# Shaping a nanobody against a HicA family toxin

The target is a type II toxin-antitoxin system HicA family toxin from Hyphomicrobiales.

Target sequence: MRYREVQEQLRLVGILMSKRGGSHRVNHFGGGPETAYVTSDLDEALRAGLSMARPKHLPKNWCMLR

Starting nanobody, numbered sequentially: QVQLVESGGALVQPGGSLRLSCAASGFTDDIELVRWYRQAPGKEREWVAGMIIFNGKTSYEDSVKGRFTISRDDARNTVYLQMNSLKPEDTAVYYCNVVSDRTYWGQGTQVTVSS

In silico complex, binder last:
Amino acid sequence: MRYREVQEQLRLVGILMSKRGGSHRVNHFGGGPETAYVTSDLDEALRAGLSMARPKHLPKNWCMLR
Amino acid sequence: QVQLVESGGALVQPGGSLRLSCAASGFTDDIELVRWYRQAPGKEREWVAGMIIFNGKTSYEDSVKGRFTISRDDARNTVYLQMNSLKPEDTAVYYCNVVSDRTYWGQGTQVTVSS
């Protein structure tokens, strides 16, 4: 999984990802350190960013039936 | 158990169209992102298209923009890749990829574009 592909995908949901040494920092656009998530794992950065972006009141997704 | 089943791969002539399907089942966590990847013989697997599930936003690799469209059918838990104006360089195994609690891969479906 390429870094730029994840970065683009996160931008679609208002999440910025940047490098912090050997790690990835994800946060809302304009967010401060208190809402940042940092990880060395690109897959974890993607999942955390998507979770951070998901509105809490959305209906369950189409596969969460079991 | 989680299952991703791709189907719809075929042999088509250049300029033709094809629709791939990815049927998803067995997920207990929300699906956040669905992607299509492809891999031609002797090449690295490359990203083709993606859809954010909760807002429906899509993105595409430059070489397929305007020709490929990702869509979904929530009633069937299925994601599609509509491929139009197919070219020989689109020949590859196409994989469905789902991001949920972790990343899941399908087994792939072969698309061959040849005269």

None of these binders has been made or tested; all structures and binding effects are predictions.

## CDR1 and CDR2 against the target's helices

With L33Y and I53M together, predicted affinity decreases sharply relative to the starting design, our baseline. Binder L33 rests against target Q9, L46 and L50, and binder I53 against target W62. The variant has no reliable pose, so neither mutation can be singled out.

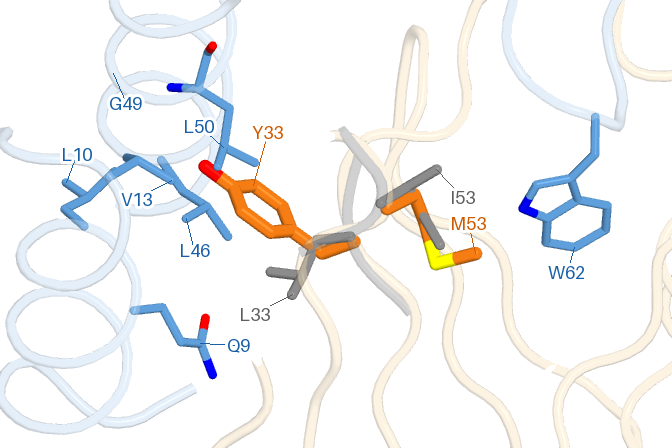
L33Y and I53M laid onto the baseline pose near target Q9, L46, L50 and W62, with old side chains gray, new ones orange and target residues blue. The close-ups each come from a single predicted structure, whose polar contacts are dashed; the text follows the consensus of the predictions, so the two can differ.

Given S59R, predicted binding drops steeply. Binder S59 only grazes target E8 and L12. Arginine might seem a good partner for that glutamate, but no dependable pose emerges, perhaps because the long side chain lacks room.

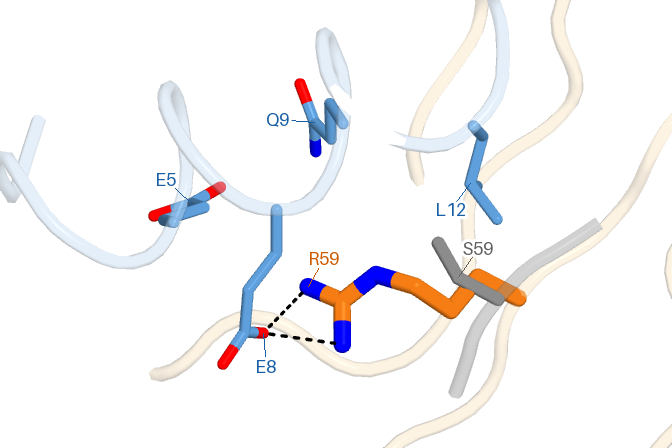
S59R with target E5, E8, Q9 and L12.

For E32D with F54G, predicted binding goes down. Binder D32 keeps the glutamate's contact with target L50 and its salt bridge to target R54. Binder F54 lies against target V13, A53, R54, P55 and L58, whereas glycine merely brushes P59. Losing the ring is the likelier cause, though it is not isolated here.

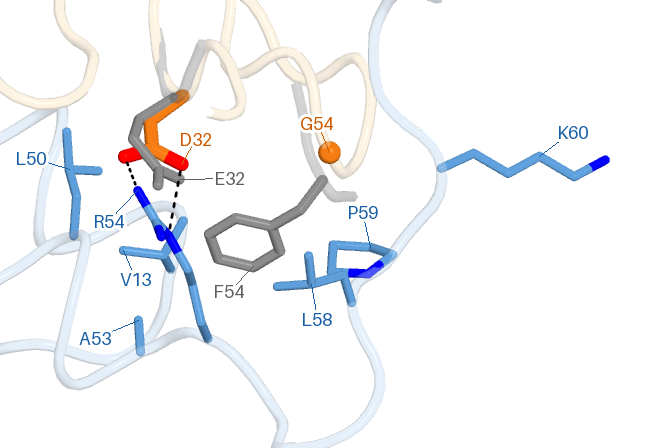
E32D and F54G with target V13, L50, A53, R54 and L58.

I31N and F54Y leave modelled binding about flat against the baseline. Binder position 31 makes only glancing contact with either side chain. Binder Y54 keeps most of the phenylalanine's neighbours, reaches target W62 and hydrogen-bonds to the backbone of target A53. The site appears to accept another aromatic ring.

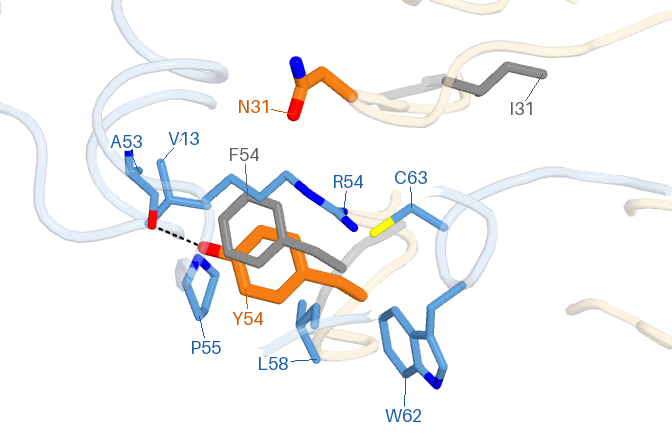
I31N and F54Y with target V13, A53, R54, P55, L58 and W62.

T58Y appears to have little effect on predicted binding. Threonine and tyrosine alike only skim target L12, so the larger side chain finds no useful new surface. The starting design remains the baseline.

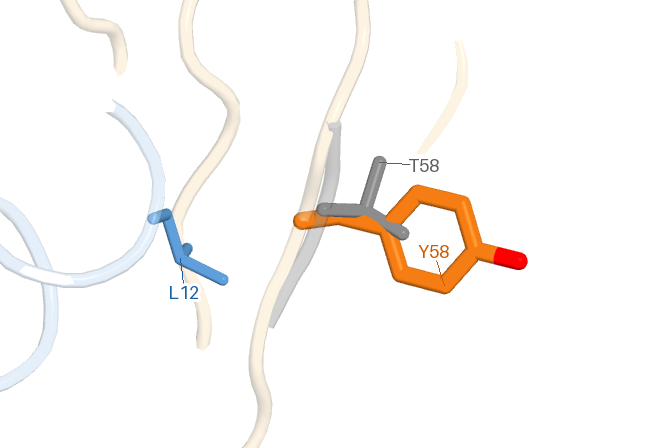
T58Y beside target L12.

## Around target L50 and R54

Following D29S and E32L, predicted affinity increases, and this variant becomes the baseline. Binder L32 gives up the salt bridge to target R54 but packs against both R54 and L50; leucine plausibly suits the nonpolar stem of that arginine and the neighbouring leucine. Binder position 29 stays peripheral, near target M64. Binder D30 shifts from target R54 and N61 to L58 and the M64 backbone, and binder D74 gains a hydrogen bond to target W62. The two mutations share the credit.

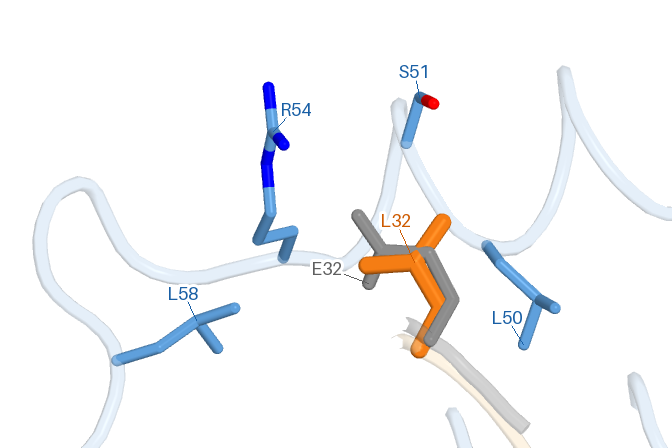
E32L with target L50, S51, R54 and L58.

With S29D and F54G, computed binding falls a long way, and no credible pose remains. S29D restores the starting residue at a marginal contact with target M64, while F54G strips the binder's ring from the patch around target V13 and P55. Both glycine variants lose ground, which points to the ring.

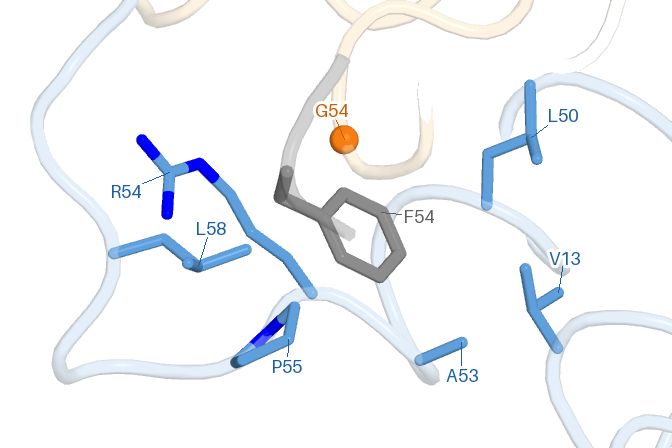
F54G with target V13, A53, R54, P55 and L58.

For L32Y alone, predicted binding goes down. Tyrosine meets target L50 and R54 just as leucine does, but binder D30 loses its hydrogen bond to the M64 backbone and binder V99 leaves target R47. The bulkier ring may disturb how the loops settle.

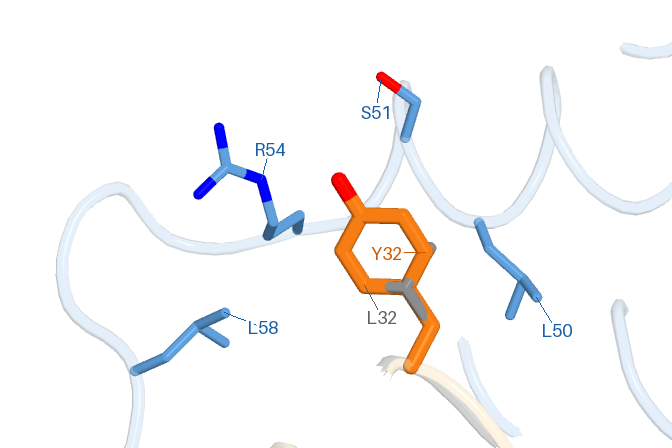
L32Y with target L50, S51, R54 and L58.

F54I with R102G puts modelled binding far below the baseline, with no trustworthy pose. Binder R102 has only a faint contact with target R47, whereas binder F54 covers a broad patch. A branched isoleucine may be unable to replace a flat ring, though glycine could also loosen CDR3.

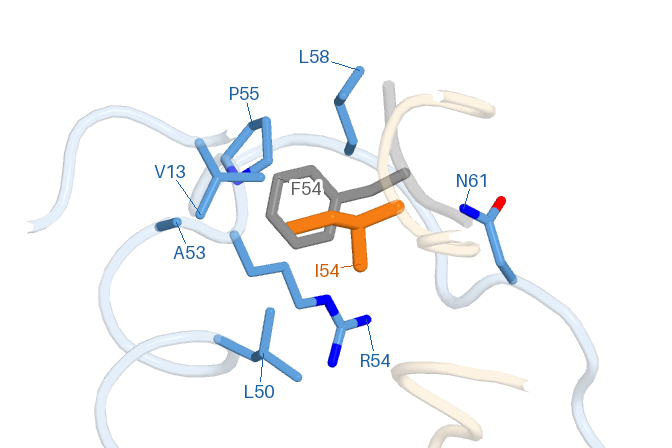
F54I with target V13, L50, A53, R54, P55 and L58.

## Contacts with target V13 and W62

I31L with I52V appears to leave predicted binding unchanged. Binder I31 packs against target W62 and shares a backbone hydrogen bond with it; leucine scarcely reaches it. Binder V52 keeps isoleucine's contact with target V13 and adds L12. Both are conservative nonpolar swaps, and the pair is tolerated.

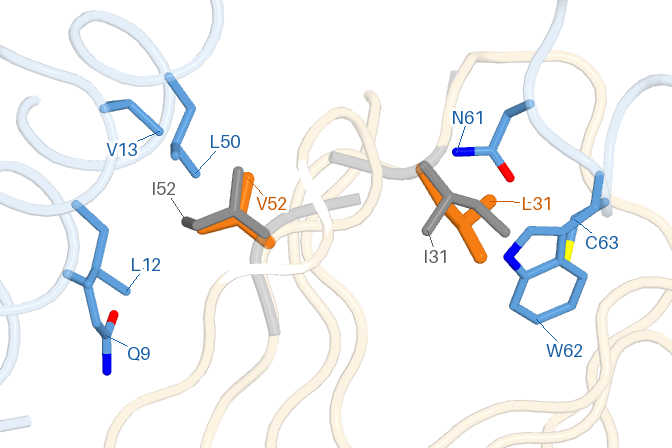
I31L and I52V with target L12, V13 and W62.

Following I53V and R102K, predicted affinity is roughly maintained. The shorter binder V53 loses target W62 and just grazes N61, while binder K102 is as loosely associated with target R47 as arginine was. Binder D30's hydrogen bond to the M64 backbone disappears here and in the previous variant, so it seems dispensable.

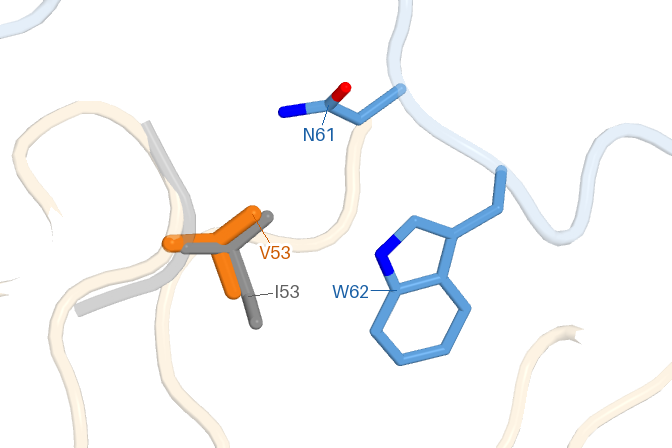
I53V with target N61 and W62.

## The helical face and its rim

Given L32Y and R102P, predicted binding drops. Binder Y32 adds target S51 to L50 and R54, but binder F54 loses target L58, and binder P102 makes no lasting contact. L32Y alone is already unfavourable, so proline need not be responsible.

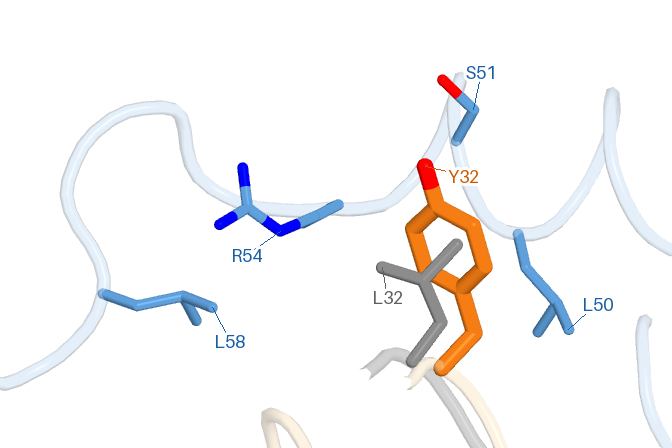
L32Y with target L50, S51, R54 and L58.

For R35Y, computed binding goes down sharply. Binder R35 only brushes target Q9 and L46 in the baseline, yet tyrosine leaves no reliable pose. Those light contacts do not explain the loss; arginine's charge or flexibility may matter.

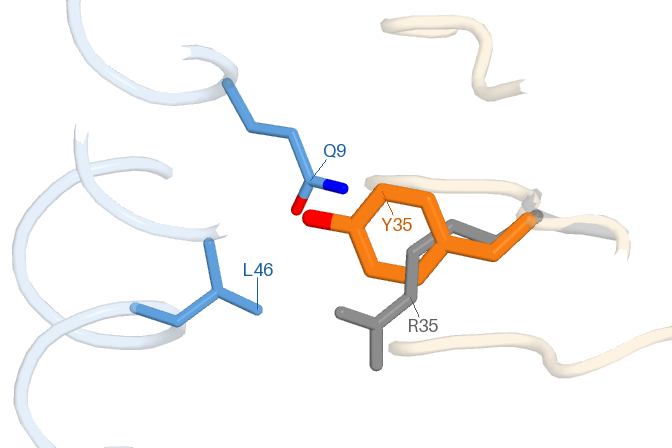
R35Y laid onto the baseline pose near target Q9 and L46.

T28A with I52E sends predicted binding far below the baseline, again without a credible pose. Binder T28 hardly meets target M64, but binder I52 sits against target V13. Burying a carboxylate on that nonpolar surface is the more plausible problem.

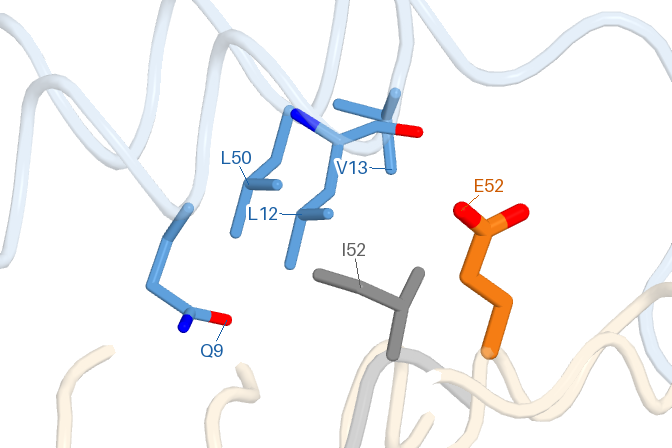
I52E with target Q9, L12, V13 and L50.

I52L with F54I appears to impair predicted binding severely, and no dependable pose is found. Both original binder residues touch target V13, and both replacements are nonpolar, so hydrophobicity alone seems insufficient. The earlier F54I variant fares just as poorly, leaving the effect of I52L unknown.

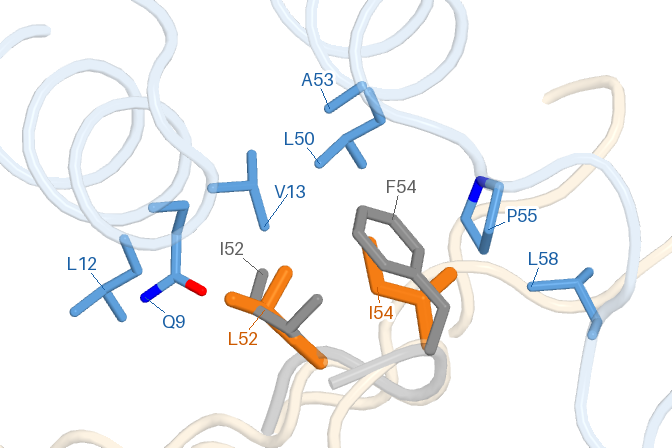
I52L and F54I with target L12, V13, A53, P55 and L58.

## The target loop at N61 and W62

Following I31V and I53M, predicted affinity increases, and both mutations join the baseline. Binder V31 still packs against target W62, while its backbone hydrogen bond moves to target N61. Binder M53 reaches both residues, where isoleucine met only W62. Binder D30 now lies against target R54 and K60 and hydrogen-bonds to the N61 backbone. A smaller side chain and a longer, flexible one may together seat this loop better, but their contributions cannot be separated.

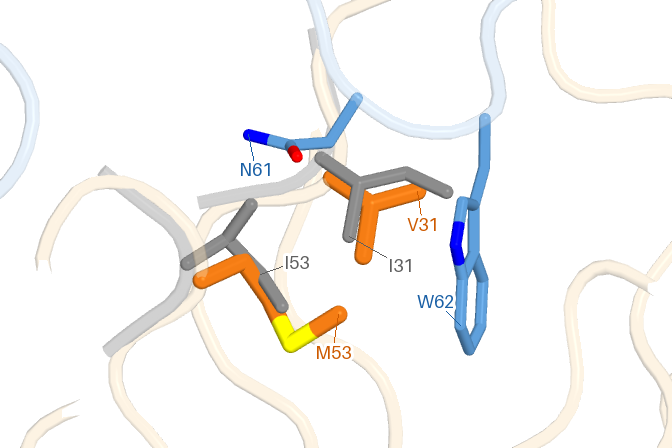
I31V and I53M with target N61 and W62.

## Around target R47, L46 and Q9

Given D101E and R102K, predicted binding stays about level. Both mutations conserve charge, and both binder positions only skim target R47 before and after. Neither is kept.

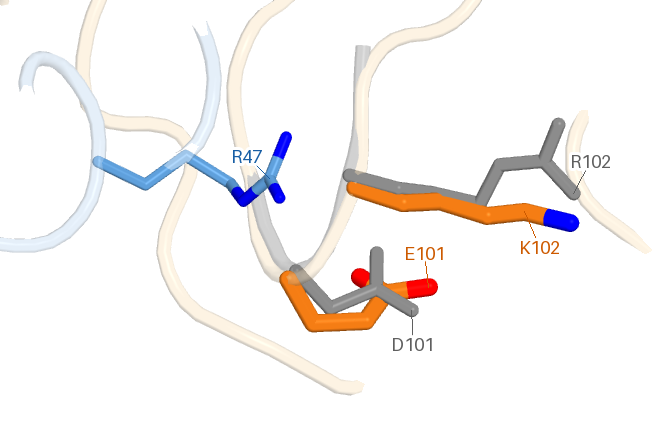
D101E and R102K beside target R47.

For L33Y alone, predicted binding goes up by a large margin, making this the new baseline. Binder Y33 keeps leucine's contacts with target L46 and L50, extends to M1 and Q9, and hydrogen-bonds to Q9. Tyrosine seems to suit this mixed site, offering a ring to the leucines and a hydroxyl to the glutamine. Binder L32 also gains target R47 and S51, and binder R35 gains M1, although binder Y37 loses a hydrogen bond to target E5.

Recall that L33Y with I53M is strongly unfavourable in the starting design. The same pair is present here, so its predicted effect depends on some or all of D29S, I31V and E32L.

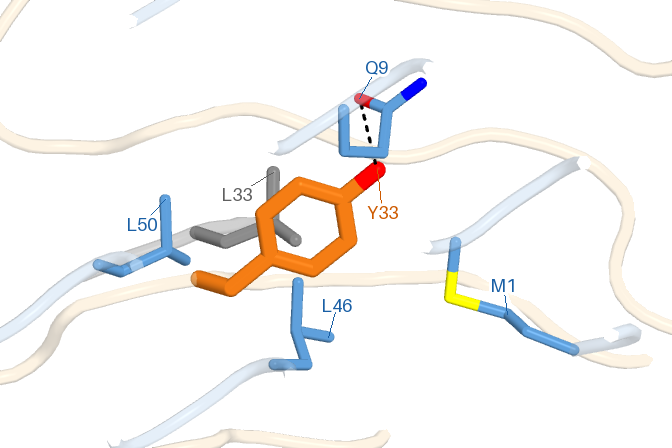
L33Y with target M1, Q9, L46 and L50.

## What the target asks of a binder

The best design overall carries D29S, I31V, E32L, L33Y and I53M. It has a confidently modelled interface and is predicted to bind far better than the starting nanobody.

Final sequence: QVQLVESGGALVQPGGSLRLSCAASGFTSDVLYVRWYRQAPGKEREWVAGMIMFNGKTSYEDSVKGRFTISRDDARNTVYLQMNSLKPEDTAVYYCNVVSDRTYWGQGTQVTVSS

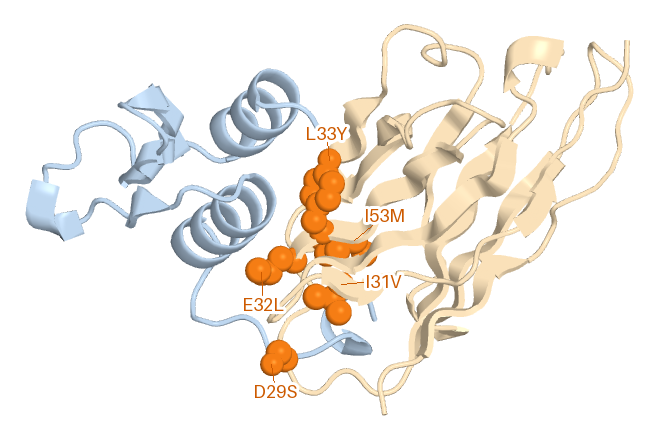
The final complex, with the target pale blue, the binder pale orange and side chains that differ from the start as orange spheres.

The predictions favor nonpolar packing around target V13, L46 and L50, edged with polar contacts. Binder position 54 wants an aromatic ring against target V13 and P55, and position 52 a branched nonpolar residue, isoleucine or valine. Leucine is favored at 32, against target L50. With the other retained mutations in place, tyrosine at 33 links the target's leucines to Q9.

Binder V31 and M53 are favored as a pair near the target's W62 loop. In the final model, binder framework residues A24, N77 and V79 also surround W62, while binder D30 and R35 form salt bridges to target R54 and D43, respectively. Binder positions 58, 101 and 102 offer little gain with the mutations tried.

On the binder, the predictions argue against tyrosine at 32 or 35 and arginine at 59. They also disfavor glycine or isoleucine at 54 and glutamate at 52, though these appear only alongside other mutations. Finally, a mutation rejected in one background can be worth revisiting once its neighbours have changed.